User: The target is a dinitrogenase iron-molybdenum cofactor biosynthesis domain-containing protein from Nautiliaceae.

Target sequence: MKTILLVKDGELADYPADILVDGEVRKSYNLEFECEKTGAEMVVGRSMPSMMIKKLRDNGIIFVKLNSIDELEGLEIDVNLPDEFRNKRGWKCGKKGF

Starting antibody Fv, numbered sequentially along each chain: VH: QVQLQQSGADLVRPGASVKLSCTASGFTVSKRYMHWVKQRPEQGLEWIGRIHPKKGDIKYAPKFQDKATLTADTSSNTAYLQLSSLTSEDTAVYYCGRSSYFDSWGQGTTLTVSS VL: DIVMTQSQKLMSTSVGDRVSITCKASQIVKGYLAWYQQKPGQSPKPLIYLAYQRHTGVPDRFTGSGSGTDFTLTINNVQSDDLADYFCLQTYSDPYTFGAGTKLELK

This is the structural model for those sequences.
Amino acid sequence: MKTILLVKDGELADYPADILVDGEVRKSYNLEFECEKTGAEMVVGRSMPSMMIKKLRDNGIIFVKLNSIDELEGLEIDVNLPDEFRNKRGWKCGKKGF
Amino acid sequence: QVQLQQSGADLVRPGASVKLSCTASGFTVSKRYMHWVKQRPEQGLEWIGRIHPKKGDIKYAPKFQDKATLTADTSSNTAYLQLSSLTSEDTAVYYCGRSSYFDSWGQGTTLTVSS
Amino acid sequence: DIVMTQSQKLMSTSVGDRVSITCKASQIVKGYLAWYQQKPGQSPKPLIYLAYQRHTGVPDRFTGSGSGTDFTLTINNVQSDDLADYFCLQTYSDPYTFGAGTKLELK
């Protein structure tokens, strides 16, 4: 299941936002078109208007609300995070101690 | 309202081919992954494959690689499952579904392969 | 292929009970685990995606839990309308594979 993250400054963001997909951050002007083009079936972000969530759902696209990228580990989903996202968090859960 | 309407029950002879249809309303088939599943009472559910018509992305489960062909027709908003060289093992209910989490299922098509 | 094992084929329960249905994967599937309900003569109905996320319209008495290889669907306060087959699906690795199902019936 391919996933798009809504991002700003190395963290999850509120809609509307830039997107992280296939390991790259880029601007998005039409999230539904990005999902069509990439084959993404899930969008992860901090928030999205309920009407937009319904619009995505009507097109078979799930929105998952998370407060931070750290919460992605709890979902155990595959996301190709660029290094700047990992370094900015300052955490390495399950690899080296804090 | 999202709906998947499948073709009616079919009775076919061994060795024939059949083409099952799944027509969508409330979304555009060519812009999404569509999946097909086989169900038999004692064997349960088996994933046949998926197609994303616009991306041209098609994948089959290995056991269906030489049995099934997935296509779609944008003008009719319909996905198709073609089954070839039918045997009694192909007697089943066939479902179409939208996306990898199957948030929408067709009503099923019963295929009976009988001599 | 990843084998999905539901060790209980049939479970008997009473209205108001709490029931837990398990699903074990032969390999790690991470959070890519879903649960479905199917009644006789009907198509499957989605319940849970991403191991614990409820689909729209699913009552909150249905909960999913687990990770990696071990997953559980819990039904609290069982209703007569909950009598059905329940099965899991992994979508981590092709081919997608289903559990064989657990039938829930009333005593």

Advisor: All structures and mutation effects here are computed predictions, not measurements.

User: In the first trial, does VH Arg32→Gln with Ser100→Met disrupt association with the target?

Advisor: Yes, predicted association is severely disrupted, so the starting design remains the reference. VH Arg32 hydrogen-bonds to the target's Asn59 backbone, and VH Ser100 to target Glu41. The variant has no reliable pose, and neither mutation can be blamed alone.

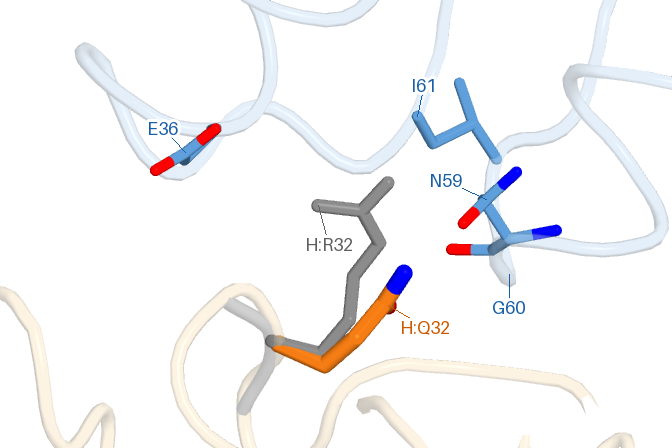
VH Arg32→Gln overlaid on the reference pose, with the old side chain gray, the new orange, and target Glu36 and Asn59 to Ile61 blue. Dashes in these pictures mark polar contacts in a single prediction; the text follows the consensus of the predictions, so the two can differ.

User: Would you keep or drop VH Ser99→Arg with Tyr101→Leu?

Advisor: Drop it; predicted binding suffers greatly. VH Ser99 grazes target Glu41 and Gly60, while VH Tyr101 lies against target Met1, Glu41 and Ile62. The variant's placement is uncertain, but arginine may crowd the site while leucine sacrifices the ring's packing.

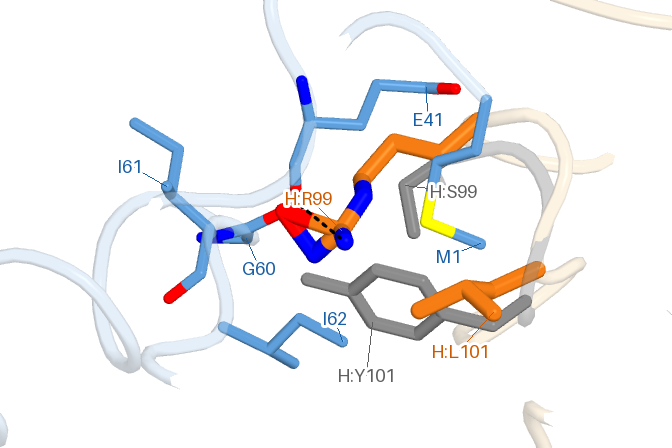
VH Ser99→Arg and Tyr101→Leu beside target Met1, Glu41, Gly60 and Ile62.

User: Would VH Arg32→Gln and Arg98→Asn with VL Tyr32→His outcompete the reference?

Advisor: No, it is predicted to lose badly. All three original residues hydrogen-bond to target backbone, VH Arg98 at Arg57 and Asp58. Shorter replacements may not reach, though no dependable pose confirms this.

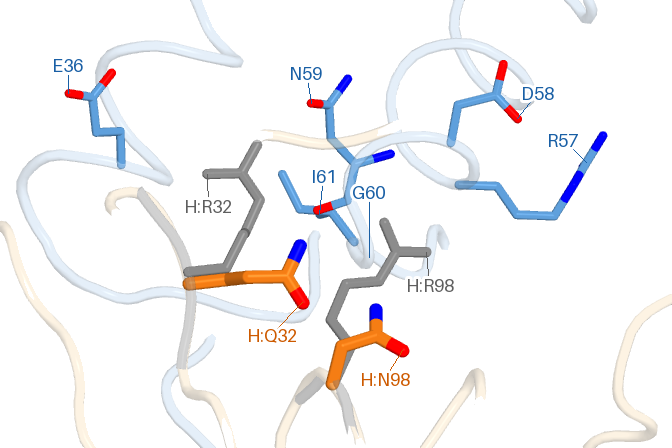
VH Arg32→Gln and Arg98→Asn overlaid on the reference pose, near target Arg57 to Ile61.

User: Is this binder improved by VH Lys54→His with Ser99→Thr?

Advisor: It appears so; predicted binding improves, making this the reference. VH His54 replaces a salt bridge to target Glu36 with a hydrogen bond. VH Thr99 packs against target Glu41 and Gly60, which serine only grazed. Its extra methyl may fill a gap, but either mutation could be responsible.

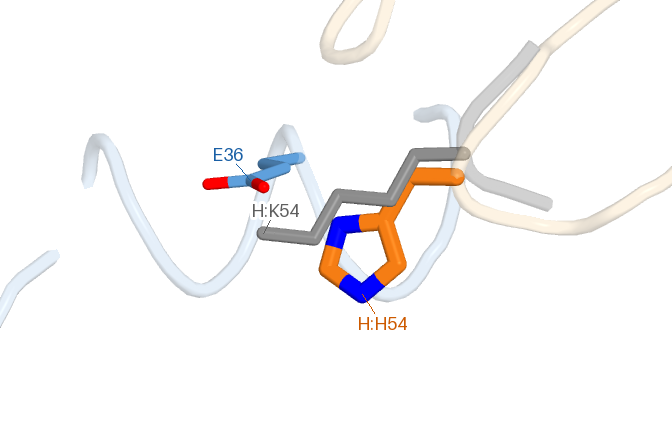
VH Lys54→His beside target Glu36.

User: Evaluate VH Tyr33→Asn with Arg98→Lys against the reference.

Advisor: It probably underperforms by far. VH Tyr33 rests on target Gly39, and VH Arg98 bonds to the target's Asp58 backbone. No convincing pose emerges despite the conserved charge, so the ring, arginine's hydrogen-bonding geometry or both may matter.

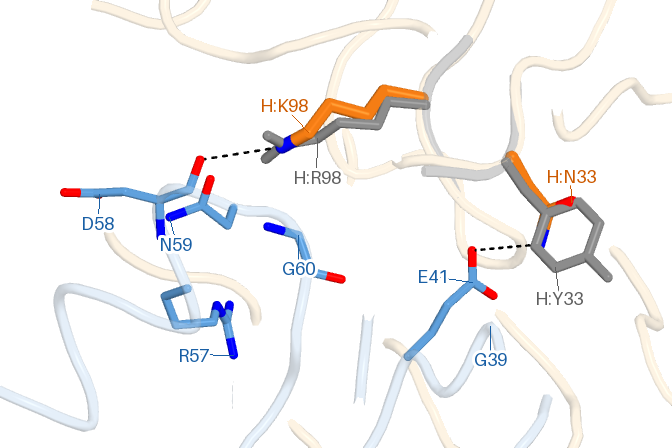
VH Tyr33→Asn and Arg98→Lys near target Gly39, Asp58 and Asn59.

User: Does VH Tyr101→Phe with VL Tyr32→Leu and Tyr49→Asn disrupt association?

Advisor: Yes, predicted association weakens. VH Phe101 keeps its packing but loses a hydrogen bond to target Gly60, and VL Asn49 still meets target Ile62. VL Leu32 only brushes target Met1, giving up tyrosine's contacts with Ile77 and the Asp78 backbone, plausibly the costlier loss.

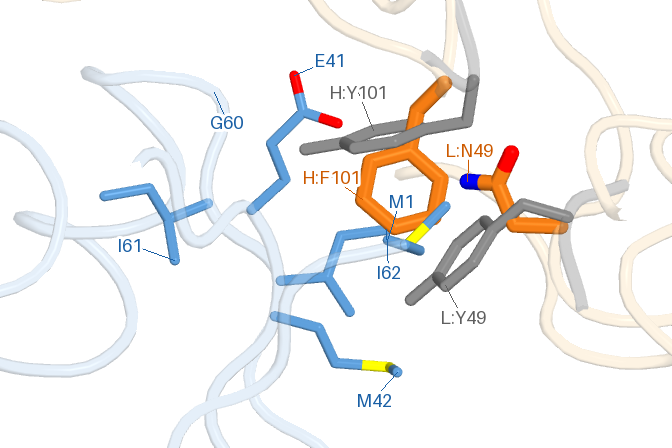
VH Tyr101→Phe and VL Tyr49→Asn near target Met1, Glu41 and Ile62.

User: Would you keep or drop VH Thr99→Tyr with VL Tyr49→Asn?

Advisor: Drop it; expected binding falls sharply. VH Thr99 fits against target Glu41 and Gly60, and VL Tyr49 against target Ile62. A ring may be too bulky at VH 99, though the variant cannot be placed reliably.

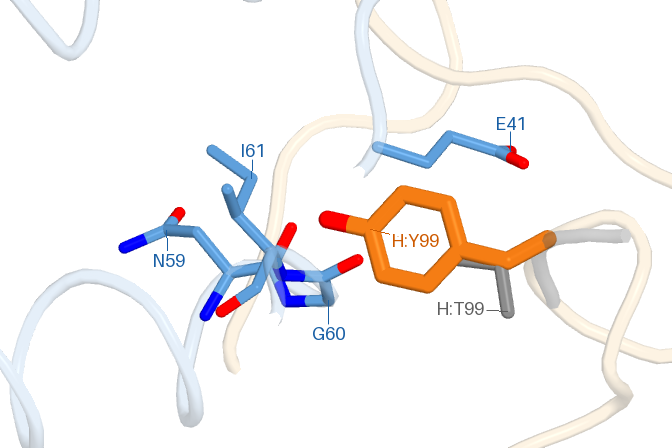
VH Thr99→Tyr overlaid on the reference pose, near target Glu41 and Gly60.

User: Would VH Lys31→Asn and Arg32→Thr with VL Lys30→Phe outcompete the reference?

Advisor: No, it is expected to lose heavily. The original residues touch target Glu36, Ile61 and Glu76, respectively. The new contacts are uncertain, but removing three positive charges plausibly suits this acidic surface poorly.

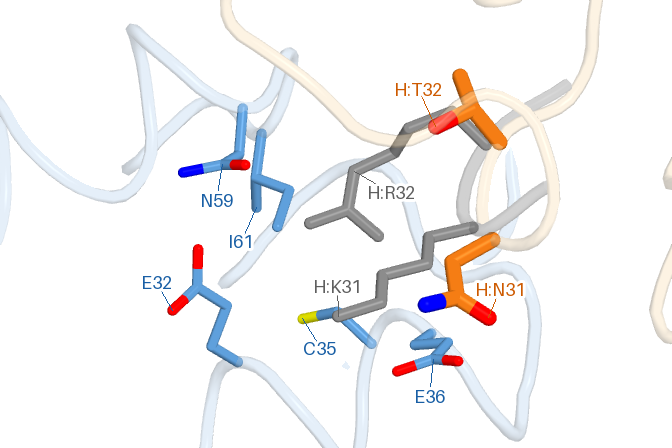
VH Lys31→Asn and Arg32→Thr overlaid on the reference pose, near target Glu32, Glu36 and Ile61.

User: Is the binder improved by VL Gly31→Asn with Tyr92→Arg?

Advisor: It appears so; modelled binding strengthens, and both mutations carry forward. Where glycine made little contact, VL Asn31 hydrogen-bonds to the backbone of target Leu75 and Glu76. VL Arg92 forms a salt bridge with target Asp78, whereas tyrosine had no steady partner. Either gain could explain the result.

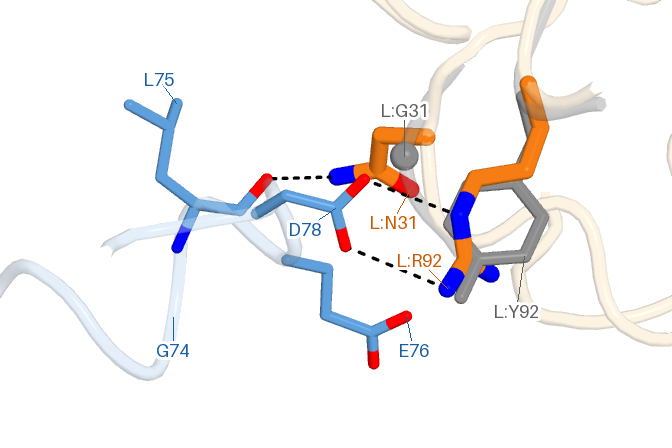
VL Gly31→Asn and Tyr92→Arg beside target Leu75, Glu76 and Asp78.

User: Evaluate VH Tyr33→Ile and Tyr101→Phe with VL Gln53→Leu.

Advisor: It probably outperforms the reference, and replaces it. VH Ile33 retains contact with target Gly39, and VL Leu53 newly brushes target Val64. VH Phe101 loses the bond to target Gly60 but packs against Glu41 as well as Met1 and Ile62. Credit cannot be assigned, but that hydroxyl seems dispensable, which points to the VL mutations in the sixth trial's loss.

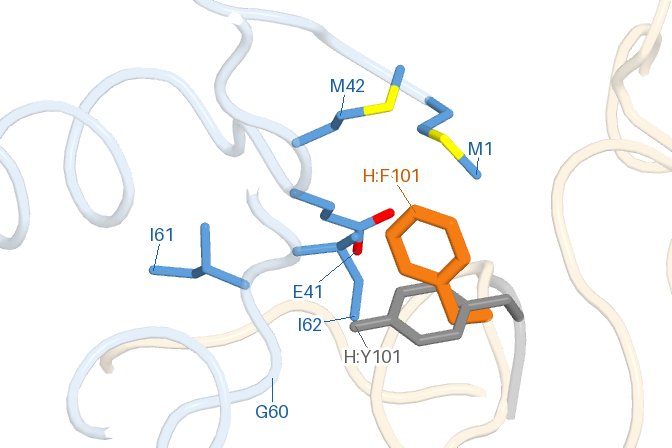
VH Tyr101→Phe beside target Met1, Glu41, Gly60 and Ile62.

User: Does VH Ser100→Glu with VL Tyr32→Phe disrupt association?

Advisor: Yes, severely, in the prediction. VH Glu100 replaces serine's side-chain hydrogen bond to target Glu41 with a nearby like charge, which is probably repulsive. VL Phe32 still touches target Met1 and Ile77 but lacks the hydroxyl to bond with the Asp78 backbone.

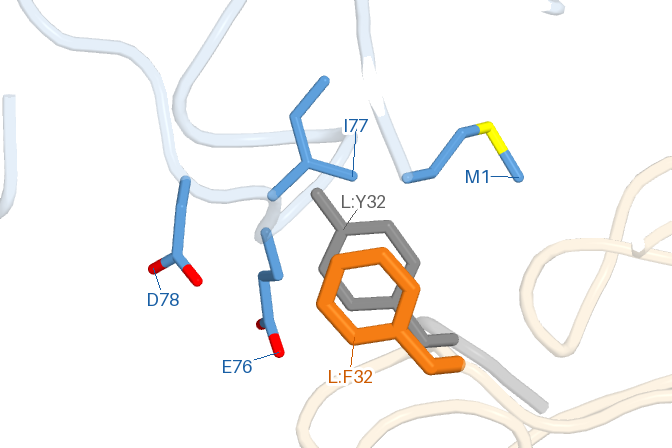
VL Tyr32→Phe beside target Met1, Ile77 and Asp78.

User: Would you keep or drop VH Arg98→Tyr with VL Leu53→Tyr?

Advisor: Drop it; computed binding is far worse. VH Tyr98 finds no stable contact, forfeiting arginine's bonds to the backbone of target Arg57 and Asp58, while VL 53 stays peripheral. A new salt bridge between VH Asp103 and target Arg57 apparently cannot compensate.

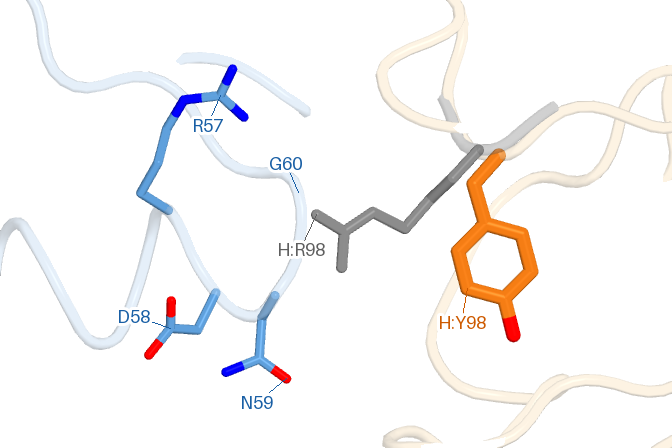
VH Arg98→Tyr beside target Arg57 to Gly60.

User: Would VH Phe27→Leu and Ser100→Arg with VL Leu53→Lys outcompete the reference?

Advisor: No, it is predicted to fall far behind. VH Phe27 and VL Leu53 only skim the target, whereas VH Ser100 bonds to target Glu41. Arginine may be too large there despite its complementary charge, though no trustworthy pose shows this.

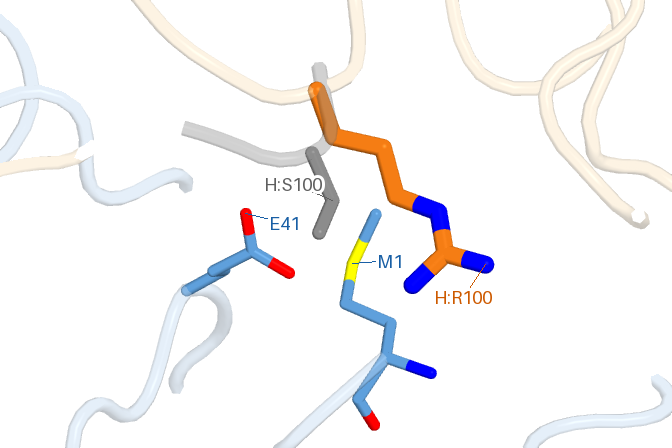
VH Ser100→Arg beside target Met1 and Glu41.

User: Is the binder improved by VH Ser100→Ala with VL Asn31→Asp?

Advisor: It appears not; predicted binding worsens. VH Ala100 keeps its backbone hydrogen bond to target Glu41 but loses the hydroxyl's. VL Asp31 gives up asparagine's bonds to the target backbone and brings negative charge near target Glu76. Both may hurt.

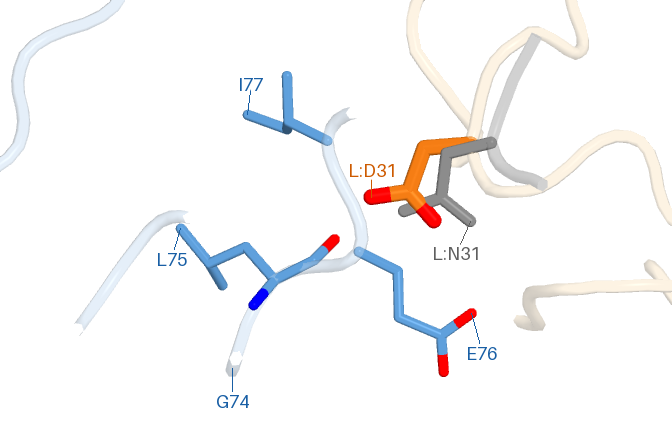
VL Asn31→Asp beside target Leu75 and Glu76.

User: Evaluate VH His52→Tyr with VL Asn31→Tyr and Arg92→Tyr.

Advisor: It probably underperforms the reference by a wide margin. VH Tyr52 preserves histidine's bond to the target's Glu36 backbone. The likelier damage is in VL, where Tyr31 loses the hydrogen bonds to target Leu75 and Glu76, and Tyr92 the salt bridge to target Asp78.

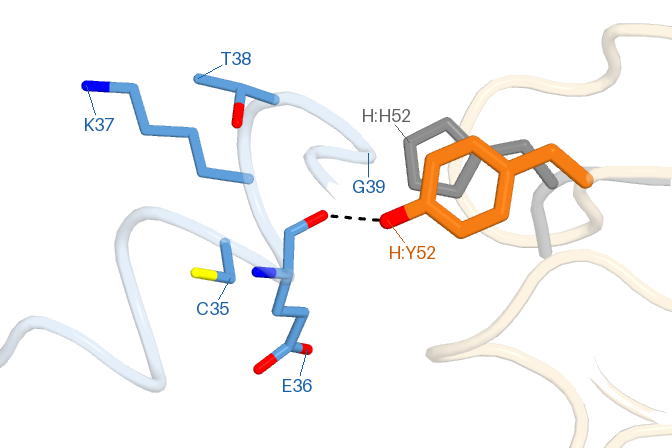
VH His52→Tyr beside target Cys35 to Gly39.

User: Does VH Thr99→Val with Ser100→Asn disrupt association?

Advisor: Yes, modelled association is greatly weakened. VH Val99 still touches target Glu41 but no longer packs against Gly60. VH Asn100 meets target Gly60 instead of Met1 and Glu41, losing both of serine's hydrogen bonds, a likely contributor.

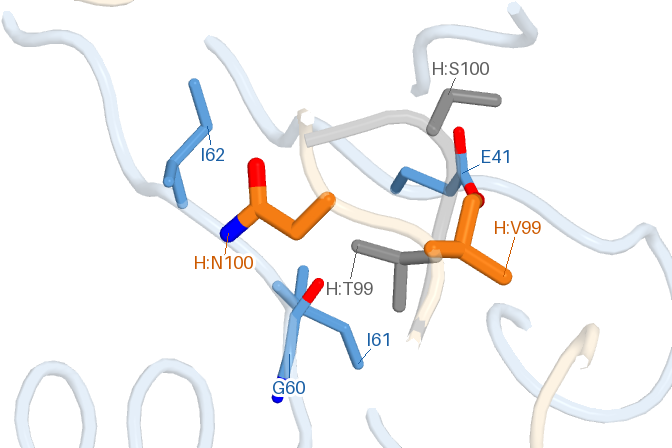
VH Thr99→Val and Ser100→Asn near target Glu41 and Gly60, with the reference overlaid on the new pose.

User: Would you keep or drop VH Gly26→Lys with VL Tyr32→Lys and Leu53→Glu?

Advisor: Drop it; predicted binding suffers. VH 26 and VL 53 lose only glancing contacts. VL Lys32 keeps target Met1 but not Ile77 or Asp78, suggesting that positive charge cannot substitute for tyrosine's ring and hydroxyl.

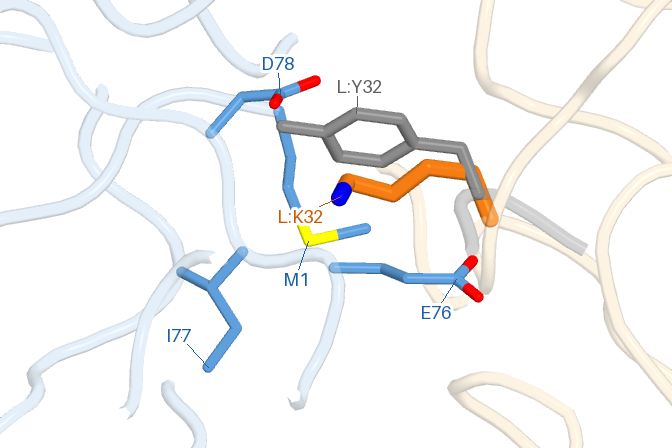
VL Tyr32→Lys beside target Met1, Ile77 and Asp78.

User: Which design is best overall?

Advisor: The tenth trial's design, predicted to bind far better than the start, with a confidently modelled interface. It carries VH Tyr33→Ile, Lys54→His, Ser99→Thr and Tyr101→Phe, plus VL Gly31→Asn, Gln53→Leu and Tyr92→Arg.

Its sequence: VH: QVQLQQSGADLVRPGASVKLSCTASGFTVSKRIMHWVKQRPEQGLEWIGRIHPHKGDIKYAPKFQDKATLTADTSSNTAYLQLSSLTSEDTAVYYCGRTSFFDSWGQGTTLTVSS VL: DIVMTQSQKLMSTSVGDRVSITCKASQIVKNYLAWYQQKPGQSPKPLIYLAYLRHTGVPDRFTGSGSGTDFTLTINNVQSDDLADYFCLQTRSDPYTFGAGTKLELK

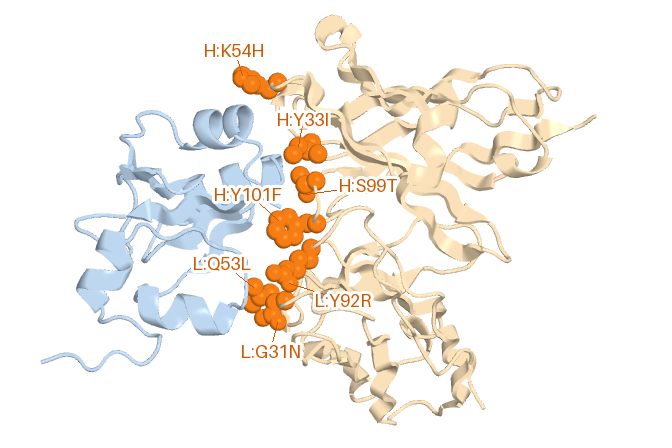
The final complex, with the target pale blue, the binder pale orange and mutated side chains as orange spheres.

User: What does this target want from a binder?

Advisor: Mutations come in groups here, so individual preferences are inferences. In the third VH loop, the predictions favor Arg98 for the target's Arg57 and Asp58 backbone, small hydroxyl-bearing Thr99 and Ser100 beside target Glu41, and an aromatic ring at 101 against target Met1 and Ile62. Nearby, they favor VH Arg32 at target Asn59 and VH His54 at target Glu36.

Along the target's Leu75 to Asp78 stretch, they favor hydrogen bonding from VL Asn31 and Tyr32, with positive VL Lys30 and Arg92. They disfavor bulk at VH 99 or 100, acidic side chains facing target Glu41 or Glu76, and replacing VH Arg32, VH Arg98 or VL Tyr32.